A binder to this site on a Clostridium perfringens transcriptional regulator had to deal with two kinds of chemistry at once: strands that exposed nonpolar side chains and, among and around them, lysines, asparagines and an aspartate that are costly to take out of water without a partner. The binder was a 119-residue nanobody (VHH). None of its variants was made or assayed, and all structures and binding effects described here were computed.

Target sequence: EMLEKDGLIILGKSEQRGRKRSIHIIDLNKKIKKNVSEETIKNLIKFSKKQVNTNNDVFPKKVTNDYIVAVDNIFPDDIIIVEKVNSLEKDSIGLLLFENRTFIKKIFSDYEKVYDTDPIVLGKIIGVYRDFF

Starting nanobody: EVQLVESGGGLVQPGGSLTLSCAASGFLVSENYSAWYRQAPGKKRELVAGIDWLGALHYMDSVKGRFTISRDNAKNSVYLQMNSLRAEDTAVYYCATLLLLIDGDIWVWGQGTLVTVSS

Predicted structure:
Amino acid sequence: EMLEKDGLIILGKSEQRGRKRSIHIIDLNKKIKKNVSEETIKNLIKFSKKQVNTNNDVFPKKVTNDYIVAVDNIFPDDIIIVEKVNSLEKDSIGLLLFENRTFIKKIFSDYEKVYDTDPIVLGKIIGVYRDFF
Amino acid sequence: EVQLVESGGGLVQPGGSLTLSCAASGFLVSENYSAWYRQAPGKKRELVAGIDWLGALHYMDSVKGRFTISRDNAKNSVYLQMNSLRAEDTAVYYCATLLLLIDGDIWVWGQGTLVTVSS
């Protein structure tokens, strides 16, 4: 479980992990800071990789207002930690590209083909950071 | 200067082949998602093929088995090999790369190269 000091939110996959709740979004009626220190980002990446036990590369990404966010706990200006994968299993949160639009979406079944083109999997969201100054 | 330059378009007979090239400058194609799009007159632009930073390939259904997208990281270039060309493949083809910067998403587009499939 990550330190709340920088507003880190960890997305849980299991029902047991979901009950322990690693995700809590606090609305302080304050602006979310856009510039997160490089050290904080590095630590978030390191921690996130360890929590999901992955050797895949991860990258940080700020959620922009033009993203289509179909989950309740990720907002514009959040920093998401994205694992570089090209397929998604059920119940994971994906960063997807479809028709030049970026989506953040929970996967309800194994990766689902879109009939005109498949959604391009940009990655799997394995962490969320929000700066609560 | 962030830029994509396409080349290789031209006139070709049905059943023929053509290779499109896309040279990138100002960023690495190996670290980003690149794709070919096309736009026929009177139609909206559509994704044809894509290649991501892991080398995973993506194709629209109508070109699967006929078109191959590839990347040469040493030349910082993306290619589209088009075989078994059909009249409906006639379009302006655009190379595009999505740069996922921490503080912004930037689509880089080329100027386009015309492919005409006609007897």
């Amino acid at each position: 479980e990550m330190l709340e000091k920088d507003g880190l939110i960890i997305l849980g996959k299991s029902e047991q992990r979901g009950r322990k709740r690693s995700i809590h979004i606090i609305d302080l009626n304050k602006k979310i800071k856009k510039n997160v220190s490089e050290e904080t980002i590095k630590n978030l990446i390191k921690f996130s990789k360890k929590q999901v036990n992955t050797n895949n590369d991860v990258f940080p990404k700020k959620v922009t207002n033009d993203y289509i966010v179909a989950v309740d706990n990720i907002f514009p200006d959040d920093i998401i930690i994205v694992e570089k994968v090209n397929s998604l299993e059920k119940d994971s949160i994906g960063l997807l590209l479809f028709e030049n639009r970026t989506f953040i979406k929970k996967i309800f079944s194994d990766y689902e083909k879109v009939y005109d083109t498949d959604p391009i999997v940009l990655g799997k969201i394995i962490g969320v950071y929000r700066d609560f100054f | 200067e962030v830029q994509l330059v396409e080349s290789g378009g031209g006139l070709v007979q049905p059943g023929g082949s053509l290779t499109l090239s896309c040279a990138a400058s100002g960023f690495l194609v190996s670290e980003n998602y690149s794709a070919w799009y096309r736009q026929a007159p009177g139609k909206k632009r559509e994704l044809v093929a894509g290649i991501d930073w892991l080398g995973a390939l993506h194709y629209m259904d109508s070109v699967k088995g006929r078109f191959t997208i590839s990347r040469d990281n040493a030349k910082n270039s993306v290619y589209l090999q088009m075989n078994s060309l059909r009249a409906e493949d006639t379009a302006v083809y655009y190379c595009a790369t999505l740069l996922l910067l921490i503080d912004g998403d930037i689509w880089v587009w080329g100027q386009g190269t015309l492919v005409t499939v006609s007897s």

Numbering is sequential along each chain and follows no antibody scheme. In the starting model, the nanobody's CDR3 lay against target F59 to K62, Y67 and L97, while CDR2 covered target K84 to N86 and L122, and CDR1 reached target L97 and I120. Each round made one substitution in the incumbent, the best design up to that point, and compared the two.

Round 1 tried L100→D in CDR3, and the variant was expected to bind less tightly than the incumbent. The leucine had rested against target F59 and K61, where an aromatic ring and the hydrocarbon stem of a lysine offered nonpolar surface. The aspartate variant could not be placed reliably, so its contacts were unknown, but a short, charged side chain was probably a poor replacement on that surface.

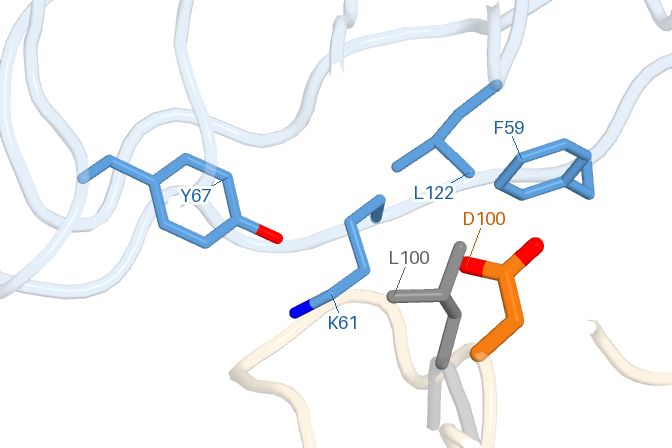
L100→D near target F59, K61, Y67 and L122, with the variant laid onto the earlier pose, the old side chain gray, the new one orange and target residues blue. Each close-up shows one of several predicted models, with close polar atoms joined by dashes; only those that persist from model to model count as bonds in the text.

Round 2 examined L98→W in CDR3, and the predicted result was a loss of binding relative to the incumbent. Nanobody L98 had made a leucine-to-leucine contact with target L97. Tryptophan kept the position hydrophobic but gave no trustworthy model of the complex. Its large, rigid ring may have needed more room than the site allowed.

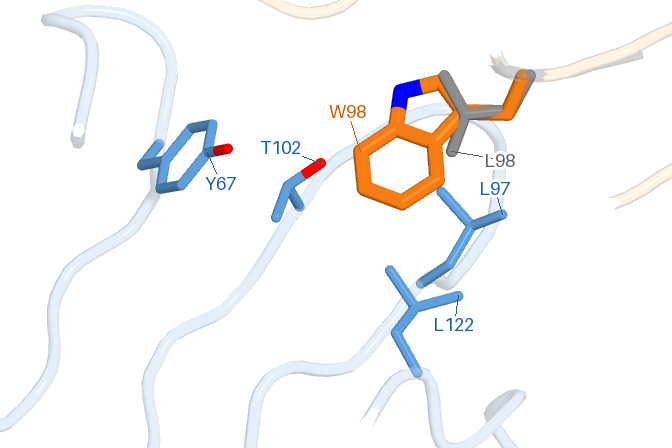
L98→W beside target Y67, L97, T102 and L122.

In round 3, modelled binding by the L100→V variant trailed that of the incumbent. No dependable pose showed what became of the contacts with target F59 and K61. Since valine is nonpolar, charge could not be the whole explanation at this position. Leucine's extra reach and its shape probably mattered too.

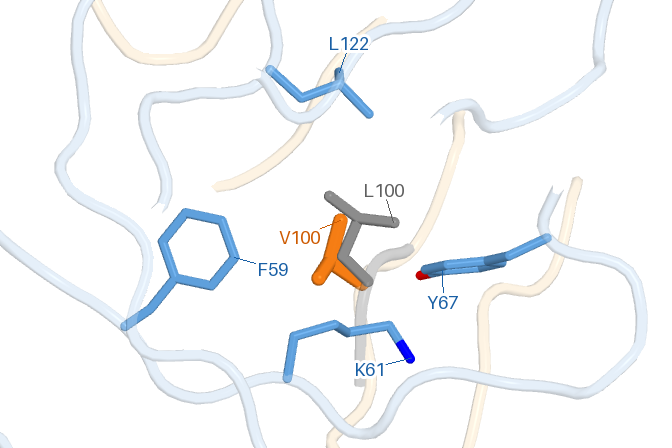
L100→V laid onto the earlier pose, with target F59, K61, Y67 and L122.

Round 4 introduced L100→E, which was predicted to hold the target less tightly than the incumbent. A glutamate might in principle have paired with target K61, but the placement of this variant was too uncertain to show any contacts. Together, the three replacements suggested that the surface by target F59 called for both the length and the nonpolar character of leucine. The starting design remained the incumbent.

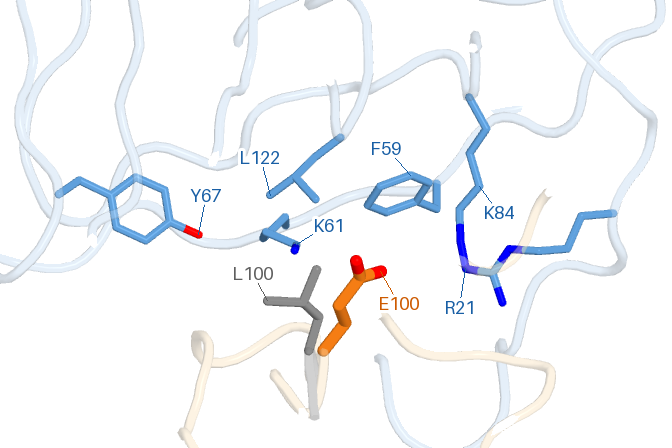
L100→E among target R21, F59, K61, Y67, K84 and L122.

Round 5 looked at I102→L in CDR3, and the computed result was a gain in binding over the incumbent. The isoleucine had leaned on target I41 and P60, while the leucine lay against P60 and K61. Both kept a main-chain hydrogen bond to the backbone of target K62, and neighbouring nanobody D103 now formed a salt bridge with that lysine. Moving the side-chain branch outward by one carbon may have let the loop settle where the charges could pair. L102 was carried forward.

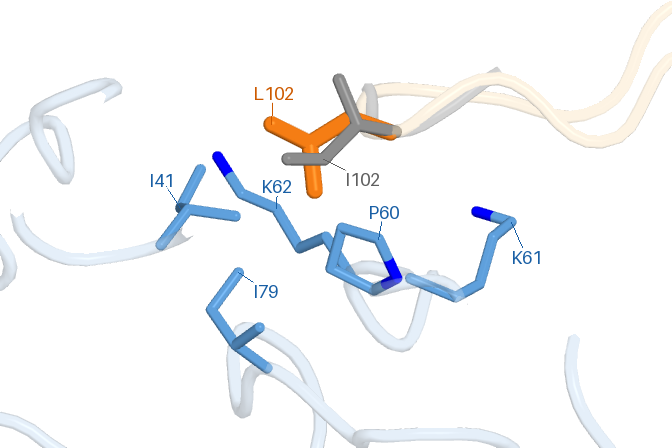
I102→L with target I41, P60, K61, K62 and I79.

In round 6, predicted binding by the E31→R variant fell behind that of the incumbent. This CDR1 position only grazed target K84, whether it held glutamate or arginine, but the nanobody shifted on the target. Reversing a charge near a lysine could have been unfavourable, although such marginal contacts did not account for the result.

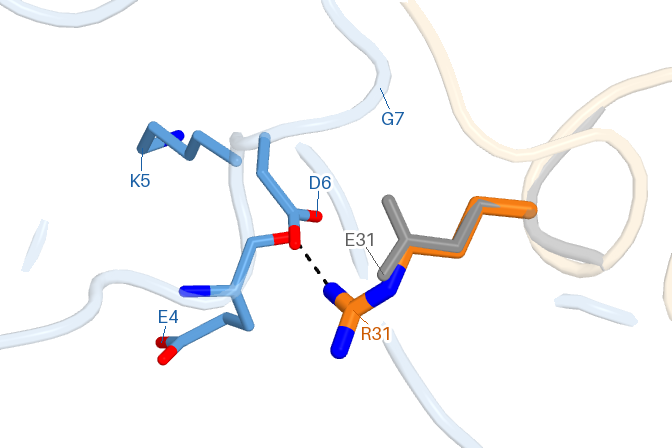
E31→R with the old binder laid onto the new pose, showing target E4, K5, D6 and G7.

Round 7 made D52→V in CDR2, and the variant was expected to bind far more tightly than the incumbent. The aspartate had brushed target N86 and V121, and the valine made similarly light contact with I120 and V121. More changed next door: nanobody W53 gained packing against target F59 and a hydrogen bond to the backbone of L122. Nanobody L54 also came against target K84, while nanobody L100 gave up a contact with target L122. Plausibly, a small hydrophobe spared the cost of holding a carboxylate beside nonpolar residues and let W53 seat more fully. V52 joined L102 in the incumbent.

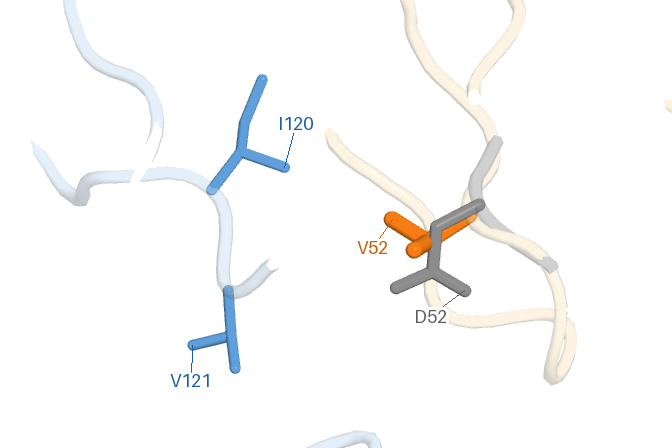
D52→V with the old binder laid onto the new pose, showing target I120 and V121.

Round 8 assessed E31→D, and the prediction for binding was parity with the incumbent. Aspartate, like glutamate, hardly reached target K84. Alongside the arginine result, this hinted that charge mattered more than exact length at this peripheral position. E31 was retained.

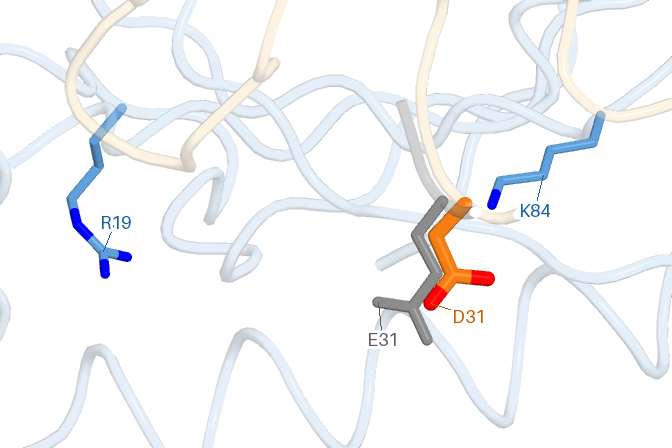
E31→D near target R19 and K84.

In round 9, computed binding by the Y33→F variant resembled that of the incumbent. Either ring at this CDR1 position sat against target L97 and I120. The aromatic surface therefore appeared to supply the contact, with little net contribution from the hydroxyl. The incumbent kept Y33.

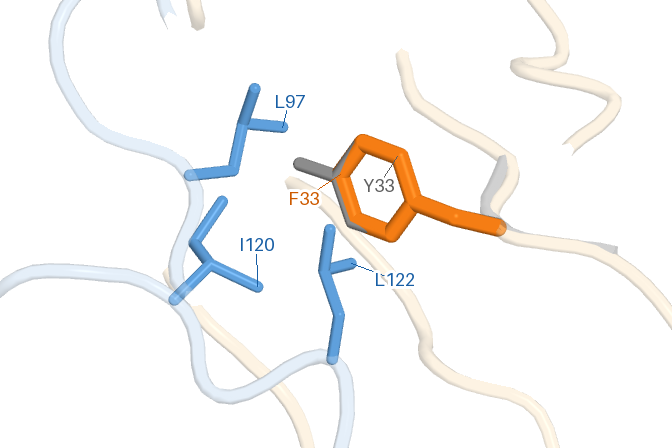
Y33→F beside target L97, I120 and L122.

Round 10 tried L102→E, giving a variant predicted to bind more weakly than the incumbent. The backbone hydrogen bond with target K62 survived, but the packing against P60 and K61 disappeared. Farther away, nanobody L54 lost a backbone hydrogen bond that it made to target N86 in the incumbent. Main-chain pairing seemed to be only part of this position's job, the rest being nonpolar contact that glutamate did not provide.

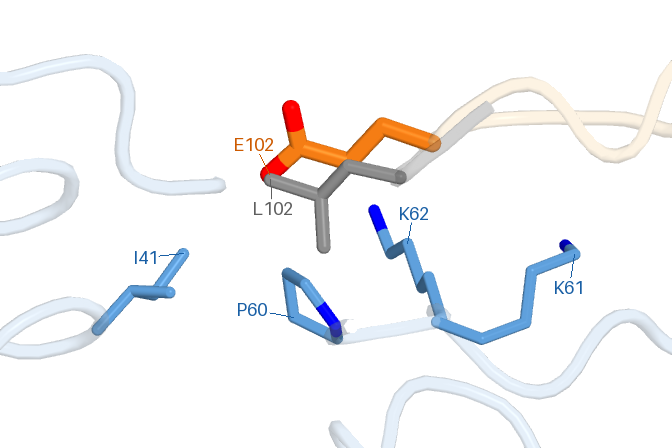
L102→E with target I41, P60, K61 and K62.

Round 11 examined L54→Y in CDR2, and modelled binding showed a loss against the incumbent. The leucine had contacted target K84 and V85 and made the backbone hydrogen bond to N86. Of these, tyrosine kept only K84, and it bonded instead to the backbone of target D57. Nanobody H58 picked up contact with target K113, while framework D61 came close to the like charge of target D116. The new interactions apparently did not repay the lost fit and the possible repulsion.

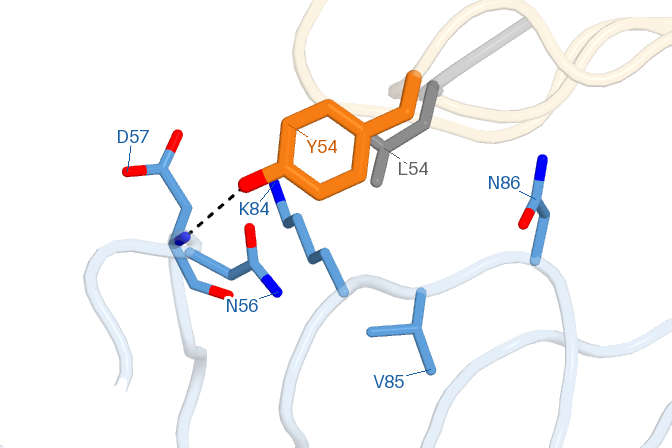
L54→Y among target N56, D57, K84, V85 and N86.

In round 12, predicted binding by the L98→E variant lagged behind that of the incumbent. Where leucine had packed against target L97, glutamate merely skimmed target L97 and T102, and nanobody W107 lost its contact with target N100. With both a bulky aromatic and an acid disfavoured here, the position seemed best served by a medium-sized hydrophobe.

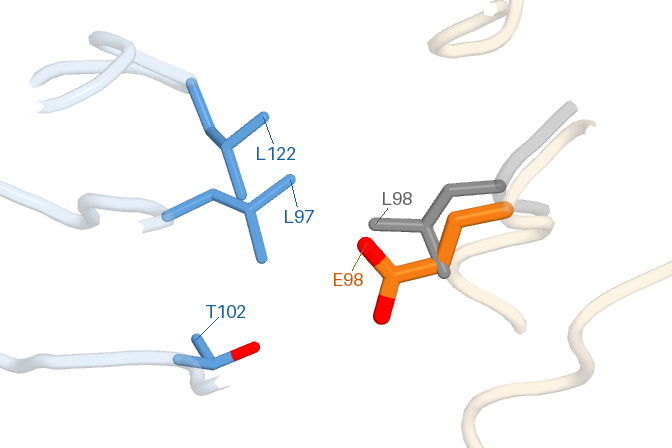
L98→E beside target L97, T102 and L122.

Round 13 introduced W107→L in CDR3, and the variant was expected to bind less tightly than the incumbent. The tryptophan had spanned target L97 and N100, whereas leucine found no lasting contact with the target. Nanobody L102 gained packing against target I41 and I79, which evidently did not compensate. The breadth and reach of the indole ring probably counted for more than hydrophobicity alone.

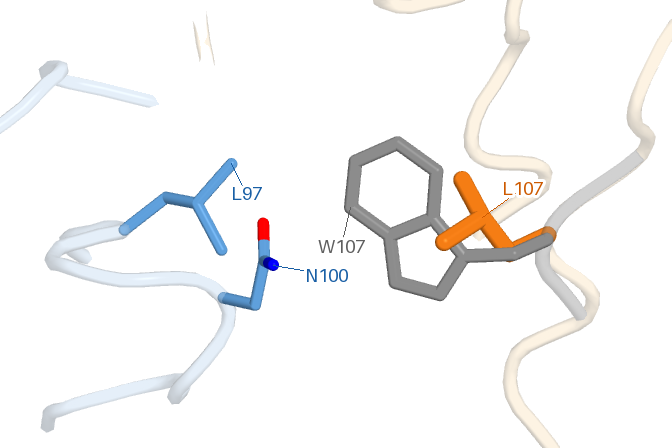
W107→L with target L97 and N100.

Round 14 evaluated V52→M, and the computed result was a large loss of binding relative to the incumbent. Methionine pressed against target I120 and L122, making more direct contact than valine's light touch on I120 and V121. However, nanobody W53 lost its hydrogen bond to the backbone of target L122, and nanobody L54 lost its backbone bond to target N86. The longer side chain may have wedged CDR2 out of place, gaining contacts at its neighbours' expense. V52 stayed.

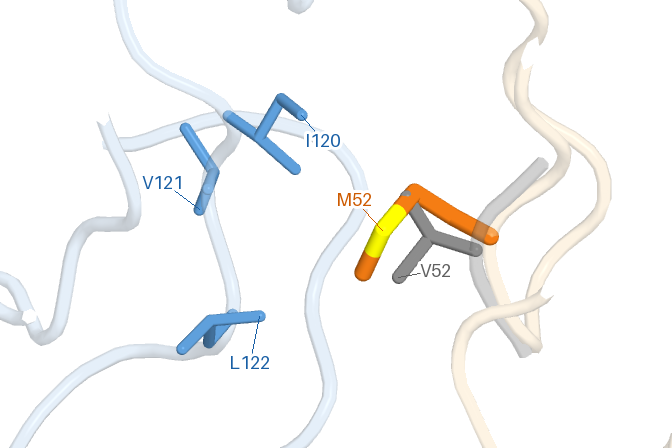
V52→M near target I120, V121 and L122.

In round 15, modelled binding by the G104→E variant surpassed that of the incumbent. Neither residue at this CDR3 position did more than graze target K61. Nanobody L102 gained a backbone hydrogen bond to that lysine, while nanobody L100 stopped packing against it and nanobody L54 lost its backbone bond to target N86. An extra negative charge near the target's lysines, or a less flexible loop, might have helped, but the contacts did not settle the cause. E104 was kept.

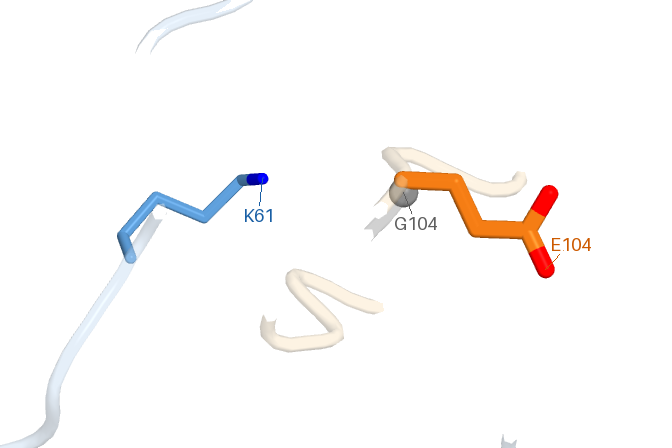
G104→E beside target K61.

The best design overall carried D52→V, I102→L and G104→E. It was predicted to bind far better than the starting nanobody, and its interface was modelled with confidence.

Final nanobody: EVQLVESGGGLVQPGGSLTLSCAASGFLVSENYSAWYRQAPGKKRELVAGIVWLGALHYMDSVKGRFTISRDNAKNSVYLQMNSLRAEDTAVYYCATLLLLLDEDIWVWGQGTLVTVSS

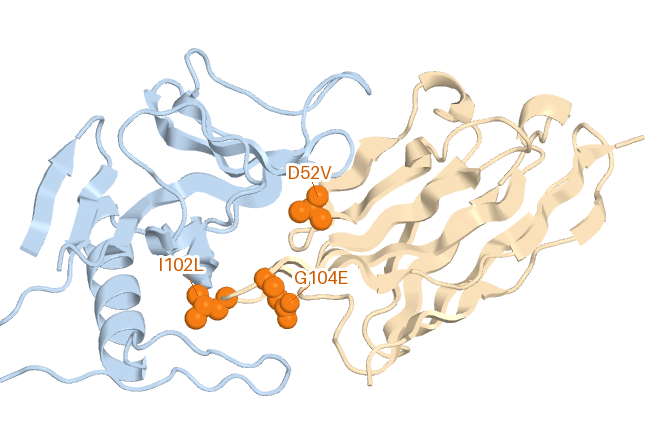
The final complex, with the target pale blue, the nanobody pale orange and the side chains from D52→V, I102→L and G104→E as orange spheres.

The predictions favoured a binder that covered this target's nonpolar strands with side chains of closely matched size. Around target L97, that meant leucine at nanobody position 98, tryptophan at 107 and an aromatic ring at 33, where tyrosine and phenylalanine served about equally. Along target F59 to K61, it meant leucines at nanobody positions 100 and 102. In CDR2, a compact, nonpolar valine at 52 was strongly preferred, apparently because it let nanobody W53 lie against target F59 and bond to the L122 backbone, with nanobody L54 covering target K84 to N86.

Acidic residues suited CDR3 positions 103 to 105, where D103 and D105 paired with target K62 and K61, respectively, and E104 sat between them. The predictions disfavoured acids at the nanobody's packing positions 98, 100 and 102, and arginine at 31. They also argued against methionine at 52, larger aromatics at 54 and 98, and smaller hydrophobes at 100 and 107.